# Shaping a Minibinder for an RNase H Domain Protein

The target is an RNase H type-1 domain-containing protein from Fervidobacterium, possibly a single domain of it.

Target sequence: MNGVIRVYTDGSYKNGMISYGFMLYGFGFDGTIKVSTSRPGTTLQNVEAELKAVLEALKYLKRNYGELNNYTIILCYDLELIKSILTNPRAQARNGYLRNYVEQFRILQQSLGCKILFEKVKGHYHEIHNRLDRAVRRKLNEVLASA

Starting minibinder, 65 residues: DEREELRETAADFADFAEDRAQEIVNILGNEDFDPDDEESRDALEDAIRELRQAIKIEKIVRAAL

Predicted starting complex, target first:
């Protein structure tokens, strides 16, 4: 028996801060949103934020469920290249900014023990993603206003 | 050290650009490609957007060198 969990991710960069979050649907989740902020560790701005959003979603699932051997995770991403970055073996070979993100992703996927598929957010799913986008941008603006 | 990390990052995005360019070639060369079919157009448009983003990011990273 295989279950499906849809994971929406989003990231934003503004004024030296990043905000990144995820939203979970399916198999007991009904739009659960979690958002974090931090200072950037790279010059990749929103790309870094989106990569962190993916990693935080997988960490959250690991903490709450441990192994998901009978599950498929569908990562629903908006930022171009996220699938290419996380699935391309060449990105692991270089000692650039992307290597540590790709390594963490693979460690988390192995630890969860589940299949991960990628799906680009398209037309009719934009309304769902917009809830996450608003939460991510709101959190970023709140942090910047209190600085 | 940081310059080398930037050079390696730029190379990553150059590789992504090459991969996306090859995907465009593969899509257009597929016997089943139909420019009037929405699925065929969507796949091509996605690959083109990814190519453009890879090139843009590569340029931004190289400008920091």
């Amino acid at each position: 028996m295989n279950g499906v969990i849809r994971v929406y991710t989003d990231g934003s960069y503004k004024n030296g801060m990043i905000s990144y979050g995820f939203m979970l649907y399916g198999f007991g989740f009904d739009g659960t949103i979690k958002v974090s902020t931090s200072r950037p560790g790279t010059t990749l701005q929103n790309v870094e934020a989106e990569l962190k959003a993916v990693l935080e979603a997988l960490k959250y699932l690991k903490r709450n469920y441990g192994e998901l051997n009978n599950y498929t995770i569908i990562l629903c991403y908006d930022l171009e290249l996220i699938k290419s970055i996380l699935t391309n073996p060449r990105a692991q070979a270089r000692n650039g900014y992307l290597r540590n993100y790709v390594e963490q992703f693979r460690i988390l996927q192995q630890s969860l023990g589940c299949k991960i598929l990628f799906e680009k957010v398209k037309g009719h799913y934009h309304e769902i993603h917009n809830r996450l986008d608003r939460a991510v941008r709101r959190k970023l603006n709140e942090v910047l206003a209190s600085a | 050290d940081e310059r080398e990390e930037l050079r390696e990052t730029a190379a990553d995005f150059a590789d992504f650009a090459e991969d996306r360019a090859q995907e465009i070639v593969n899509i257009l060369g597929n016997e089943d490609f139909d420019p009037d079919d929405e699925e065929s157009r969507d796949a091509l448009e996605d690959a083109i957007r990814e190519l453009r983003q890879a090139i843009k990011i590569e340029k931004i990273v190289r400008a920091a060198l």

The target site has a hydrophobic middle, including Val47, Leu81, Ile85 and Leu98, bordered by charged residues such as Glu80 and Arg94. Binder helix 1 runs from target Tyr97 past Arg94 to Leu81, while helix 2 lies along target Leu79, Glu80 and Val47.

All structures and outcomes here are computed, and no affinity is measured. Each mutant is made from, and compared with, the current lead, the best design so far. Edits are always in the binder, and target residues are marked as such.

## The central patch and helix 2

Q: What does arginine 20 to phenylalanine do in helix 1?

A: Predicted binding is improved, and this mutant becomes the current lead. Arg20 only grazes target Leu81, whereas Phe20 rests against target Glu80 and Leu81. A neutral ring probably suits this partly nonpolar surface better. Nearby, Asp19 gains a salt bridge to target Arg90.

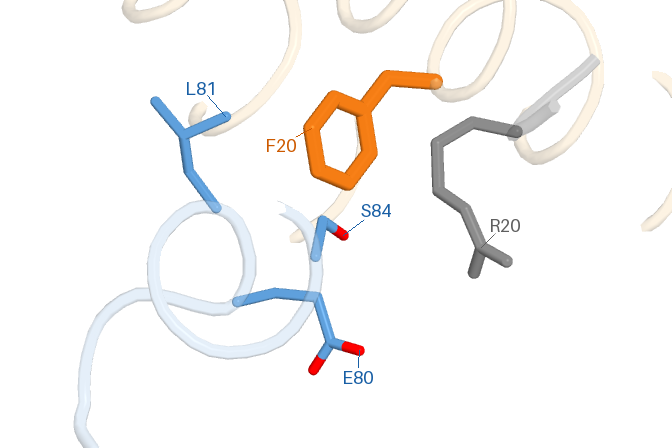
Arginine 20 (old side chain, gray) to phenylalanine (new, orange), with target Glu80, Leu81 and Ser84 (blue). Here and below, any dashes link polar atoms that lie close in one sampled model; the discussion ignores those that don't recur across predictions.

Q: What about glutamate 38 to serine, aspartate 46 to glutamine and lysine 56 to glutamine, all in helix 2?

A: The mutant underperforms in silico. Position 46 trades contact with target Lys120 for a hydrogen bond to the target Asp78 backbone, and Ile60 leaves target Thr43. Positions 38 and 56 make little or no contact either way, but no edit can be singled out.

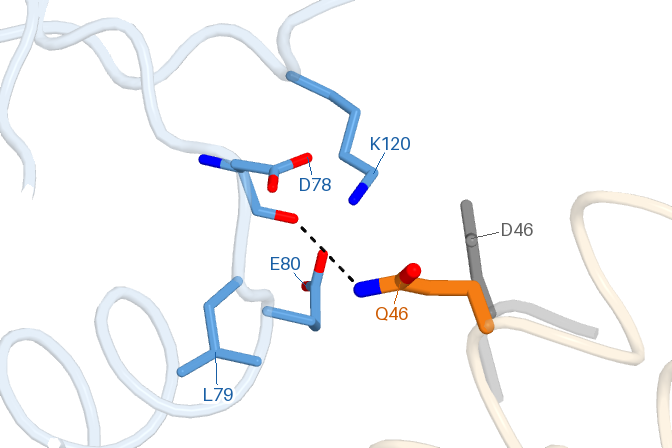
Aspartate 46 to glutamine, with target Asp78 and Lys120.

## Helix 1 along the target's Arg94 loop

Q: How does glutamate 8 to serine fare?

A: Predicted binding is about unchanged, so Glu8 stays. The shorter serine still touches target Arg94 but loses contact with target Asn95, including a backbone hydrogen bond that therefore seems dispensable.

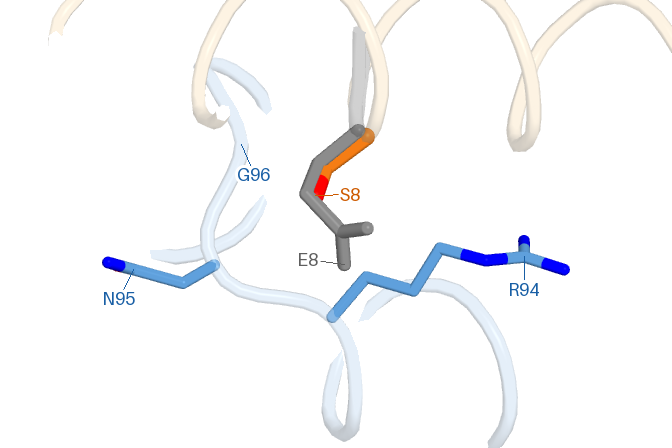
Glutamate 8 to serine, with target Arg94 and Asn95.

Q: What follows from aspartate 12 to glutamine?

A: The edit is predicted to destabilize the complex greatly. Asp12 forms a salt bridge with target Arg94 and touches target Leu98, while neutral Gln12 meets only target Ala91. Thr9 also loses its hydrogen bond to target Tyr97, suggesting that the charge pair helps position the helix.

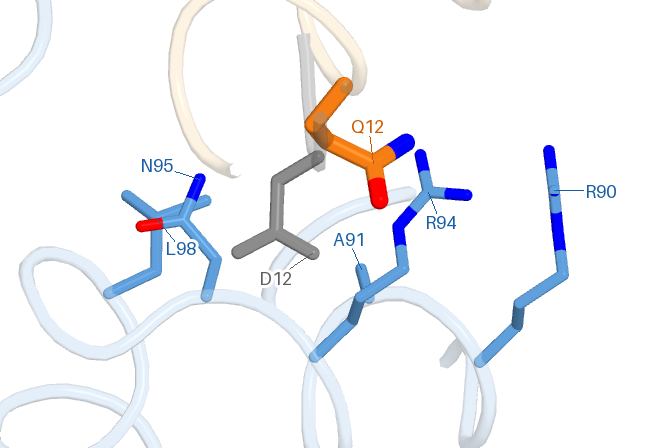
Aspartate 12 to glutamine, with target Ala91, Arg94 and Leu98.

Q: And phenylalanine 16 to asparagine?

A: A far weaker binder is expected, and it cannot be placed reliably on the target. Phe16 nestles among target Leu81, Ser84, Ile85, Asn88 and Leu98. A small polar amide probably cannot fill this largely hydrophobic space.

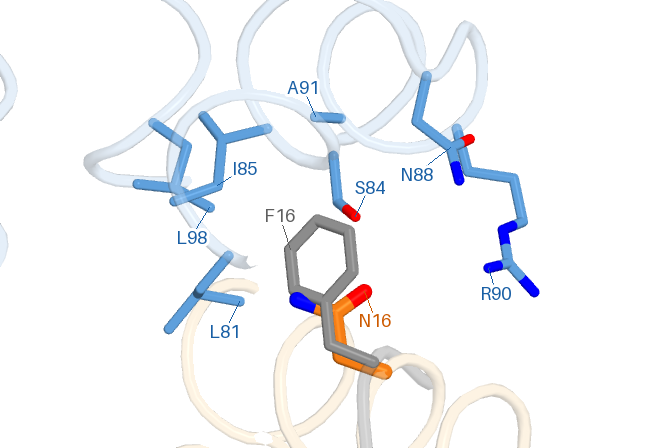
Phenylalanine 16 to asparagine, overlaid on the current lead's pose, with target Leu81, Ile85 and Leu98.

Q: What does aspartate 15 to leucine do?

A: Predicted binding is reduced. Asp15 touches target Arg90 and pairs with target Arg94, but leucine merely brushes them. Glu8 gains a salt bridge to target Arg94, apparently without making up for the lost charge.

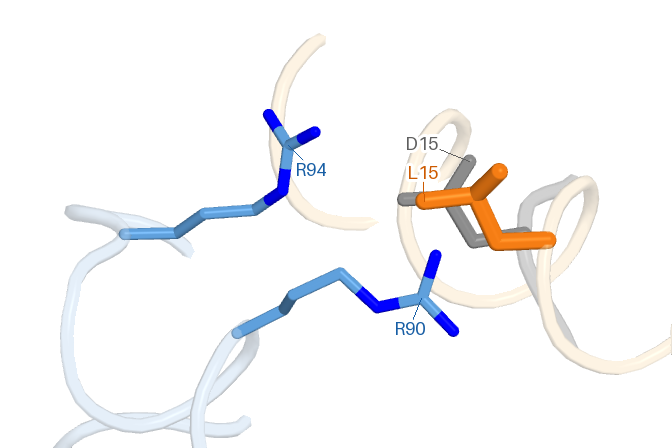
Aspartate 15 to leucine, with target Arg90 and Arg94.

Q: How does phenylalanine 16 to tryptophan fare?

A: It underperforms badly in silico. Trp16 keeps most of the same neighbours, exchanging target Asn88 for Ala91, but Glu5 and Thr9 lose target Tyr97. The larger ring may lever that end of the helix away.

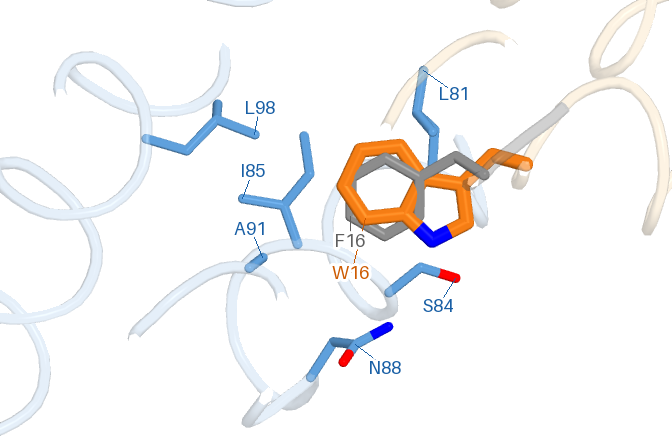
Phenylalanine 16 to tryptophan, with target Leu81, Ile85, Asn88 and Ala91.

Q: What about aspartate 15 to asparagine, phenylalanine 16 to leucine and glutamate 38 to phenylalanine?

A: Predicted binding is sharply reduced, with no dependable model of the complex. Losing the charge facing target Arg94 and the ring beside target Ile85 may both matter. Glu38 has no steady contact to lose.

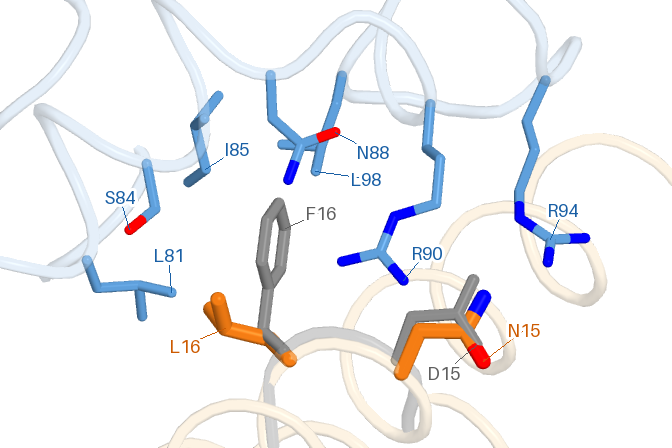
Phenylalanine 16 to leucine and aspartate 15 to asparagine, overlaid on the current lead's pose, with target Ile85 and Arg94.

Q: What comes of leucine 6 to aspartate, aspartate 15 to serine and phenylalanine 20 to tyrosine?

A: The mutant is expected to be a much weaker binder. Asp6 hydrogen-bonds to target Tyr97, and Tyr20 to target Ser84 and the Leu81 backbone. These additions apparently fail to offset losing Leu6's nonpolar contact with target Tyr97 and Asp15's salt bridge, though the effects cannot be separated.

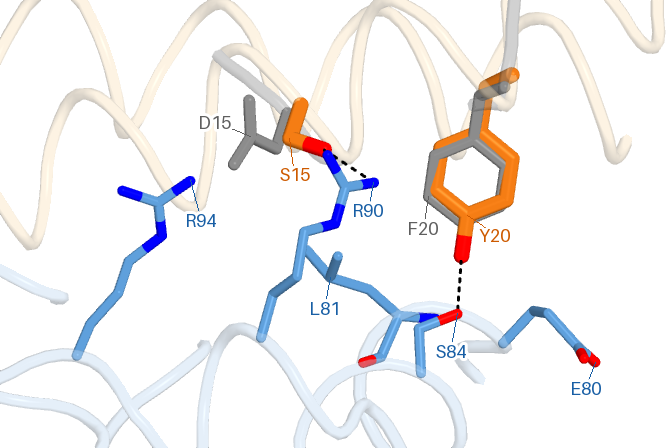
Phenylalanine 20 to tyrosine and aspartate 15 to serine, with target Leu81, Ser84, Arg90 and Arg94.

Q: And leucine 6 to phenylalanine?

A: This edit is predicted to destabilize the complex. Both side chains lie against target Tyr97, so the contacts do not explain why.

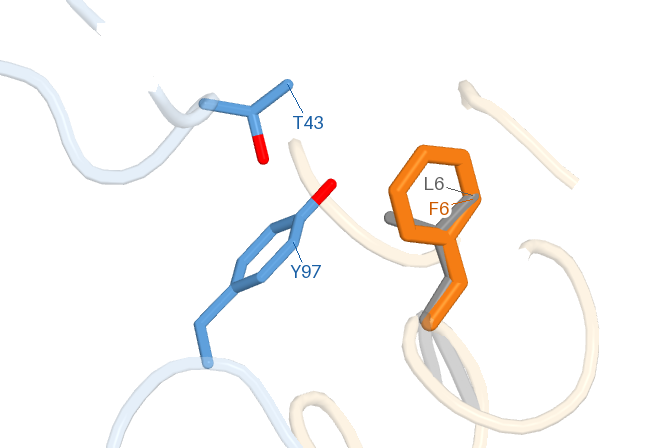
Leucine 6 to phenylalanine, with target Thr43 and Tyr97.

Q: What does glutamate 8 to asparagine do?

A: Predicted binding is essentially unchanged, and the edit is not kept. Asn8 preserves the contacts with target Arg94 and Asn95, hydrogen bond included. As with serine, the charge here appears unnecessary.

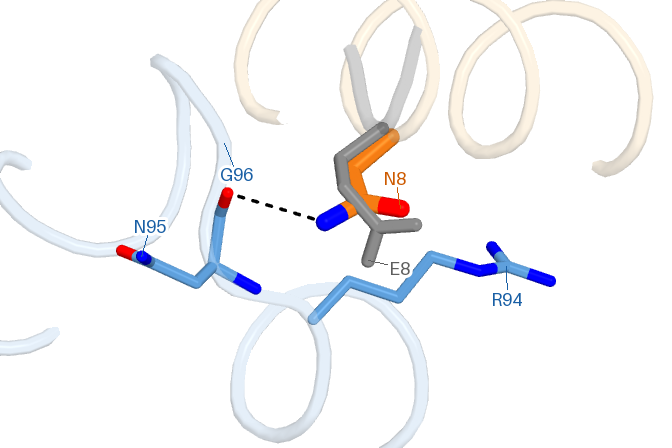
Glutamate 8 to asparagine, with target Arg94 and Asn95.

## Both helices, from target Leu81 to the rim

Q: What about aspartate 15 to alanine, glutamate 50 to arginine and glutamine 53 to glutamate?

A: Predicted binding is greatly reduced, and the mutant's placement is uncertain. In the current lead, Glu50 hydrogen-bonds to the backbone of target Glu80 and Leu81, and Gln53 to target Asn46. Arginine is a poor substitute for a hydrogen-bond acceptor, but the new charge at 53 or the missing Asp15 salt bridge could also contribute.

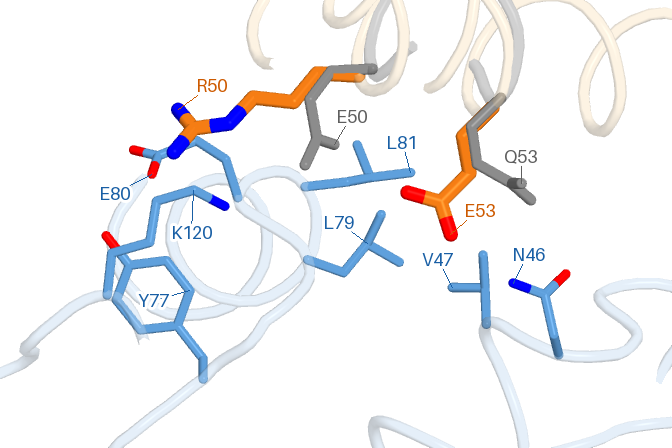
Glutamate 50 to arginine and glutamine 53 to glutamate, overlaid on the current lead's pose, with target Asn46, Glu80 and Leu81.

Q: How do glutamate 5 to leucine, aspartate 19 to serine and glutamate 38 to aspartate fare?

A: The mutant roughly matches the current lead in silico and is not kept. Leu5 retains target Gly96 but loses target Tyr97, which gains a hydrogen bond with Glu2. Ser19 gives up the salt bridge to target Arg90, and position 38 stays off the interface. These peripheral contacts seem replaceable.

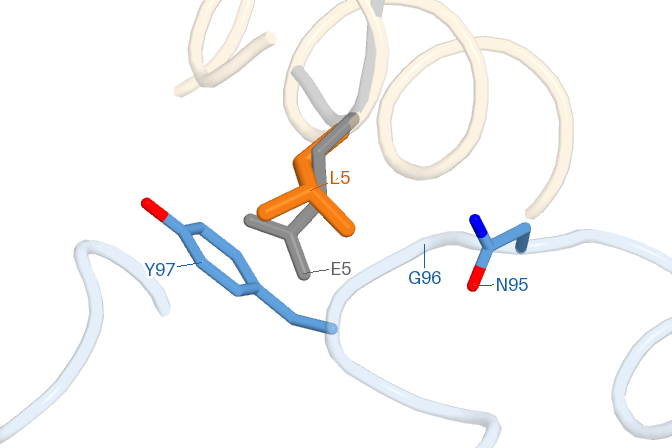
Glutamate 5 to leucine, with target Gly96 and Tyr97.

Q: What comes of phenylalanine 16 to methionine, glutamine 53 to leucine and valine 61 to threonine?

A: This mutant outperforms the current lead in silico and replaces it, carrying all three edits forward. Leu53 exchanges a hydrogen bond to target Asn46 for a nonpolar seat among target Val47, Leu79 and Leu81. Thr61 hydrogen-bonds to target Thr43, which valine only skims. Met16 keeps just target Leu81 and Ile85, so gains in helix 2 may be masking a loss.

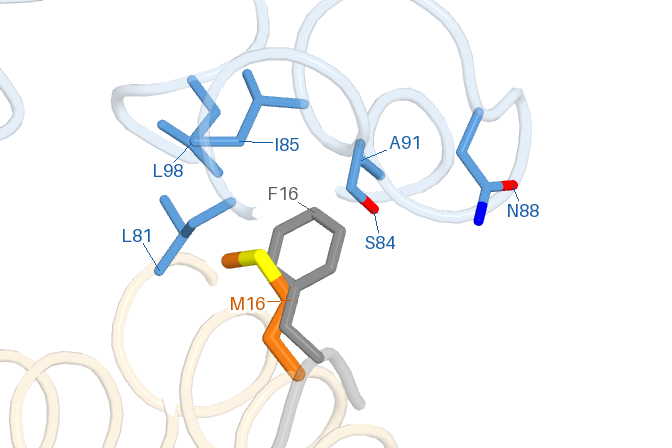
Phenylalanine 16 to methionine, with target Leu81, Ile85 and Leu98.

Q: What about glutamate 50 to aspartate, isoleucine 57 to methionine and threonine 61 to glutamine?

A: Predicted binding is about unchanged, and the current lead stays. Asp50 keeps both backbone hydrogen bonds, Met57 swaps target Gln45 for Val47, and Gln61 adds a bond to the target Thr43 backbone. Losses such as Lys56's hydrogen bond to target Gln45 may cancel the gains.

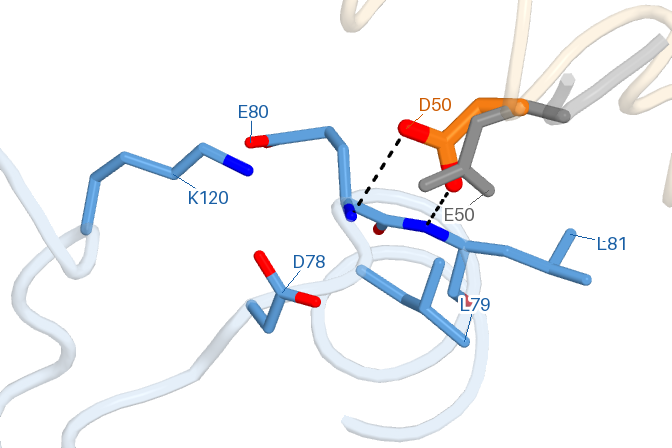
Glutamate 50 to aspartate, with target Leu79, Glu80 and Leu81.

Q: And methionine 16 to phenylalanine, glutamate 50 to aspartate and threonine 61 to glutamine?

A: A stronger binder is expected, and it becomes the current lead. Phe16 regains target Ser84 and Asn88, Asp50 and Gln61 bond as in the previous mutant, and in both mutants Arg49 reaches the target Asp78 backbone. The two differ only at 16 and 57, so the advantage over that mutant points to Phe16, Ile57 or both.

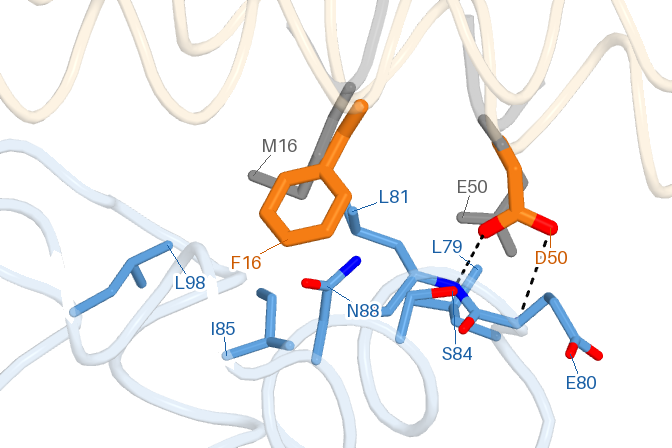
Methionine 16 to phenylalanine and glutamate 50 to aspartate, with target Glu80, Leu81, Ser84 and Asn88.

Q: What follows from phenylalanine 20 to histidine, arginine 49 to lysine and leucine 53 to tyrosine?

A: Together they are predicted to destabilize the complex severely. His20 makes only glancing contact, Lys49 keeps the salt bridge to target Asp78 but loses the backbone bond, and Tyr53 leaves target Val47 and Leu81. Poorer coverage of the hydrophobic middle is a plausible cause.

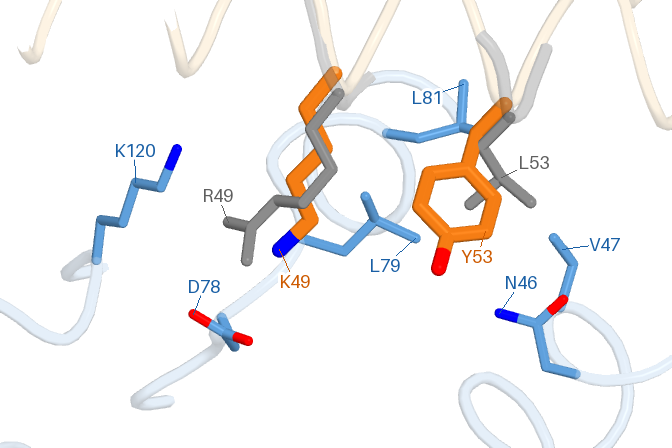
Leucine 53 to tyrosine and arginine 49 to lysine, with target Val47, Asp78 and Leu81.

Q: What does alanine 11 to glutamate do in helix 1?

A: Predicted binding is greatly reduced. Ala11 sits against target Arg94, which glutamate hardly contacts despite its opposite charge. A small side chain may fit better, though the contacts do not explain so large a drop.

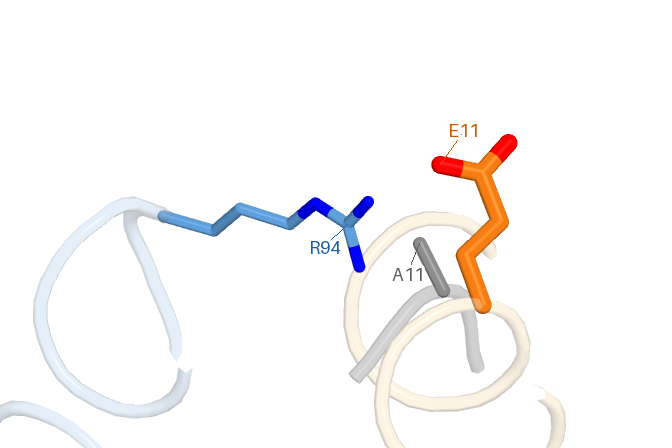
Alanine 11 to glutamate, with target Arg94.

Q: How do glutamate 8 to threonine, aspartate 12 to arginine and leucine 53 to phenylalanine fare?

A: The mutant underperforms by a wide margin in silico and has no reliable placement. Arg12 would face target Arg94 with a like charge instead of a salt bridge, and Phe53 might crowd the space leucine fills. None of the three edits is tested alone.

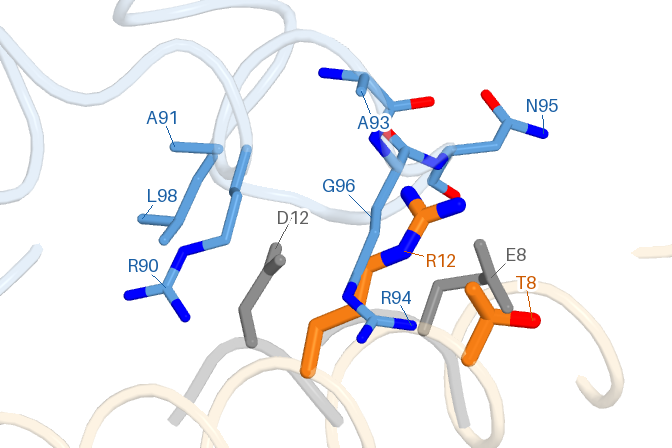
Aspartate 12 to arginine and glutamate 8 to threonine, overlaid on the current lead's pose, with target Arg94 and Asn95.

## The whole interface

The best design carries arginine 20 to phenylalanine, glutamate 50 to aspartate, glutamine 53 to leucine and valine 61 to glutamine. Its interface is confidently modelled, and predicted binding is greatly improved over the start.

Final sequence: DEREELRETAADFADFAEDFAQEIVNILGNEDFDPDDEESRDALEDAIRDLRLAIKIEKIQRAAL

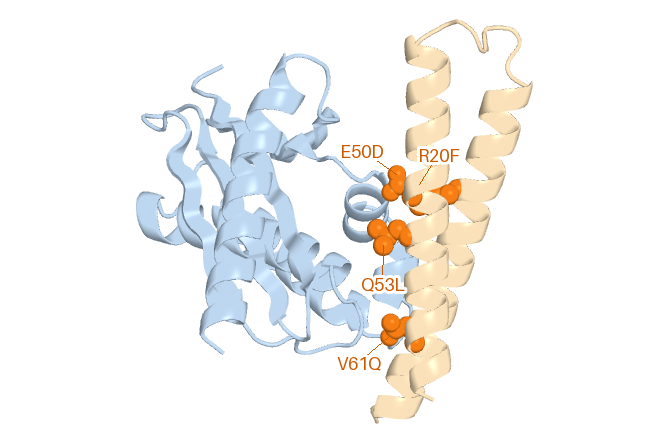
The final complex, with the target pale blue, the binder pale orange and side chains that differ from the start as orange spheres.

The predictions favor well-sized hydrophobic side chains around target Leu81: Phe16, Phe20 and Leu53. Facing target Arg94, they favor acidic Asp12 and Asp15 beside a small Ala11, with Leu6 against target Tyr97. In helix 2, they favor an acid at 50 for the target Glu80 and Leu81 backbone, and a hydrogen-bonding side chain at 61 for target Thr43, although support for 50, 53 and 61 comes only from combined edits.

Position 8 tolerates serine or asparagine, and 5, 19 and 38 appear forgiving. The predictions argue against asparagine or tryptophan at 16, phenylalanine at 6, glutamate at 11, and removing the negative charge at 12 or 15.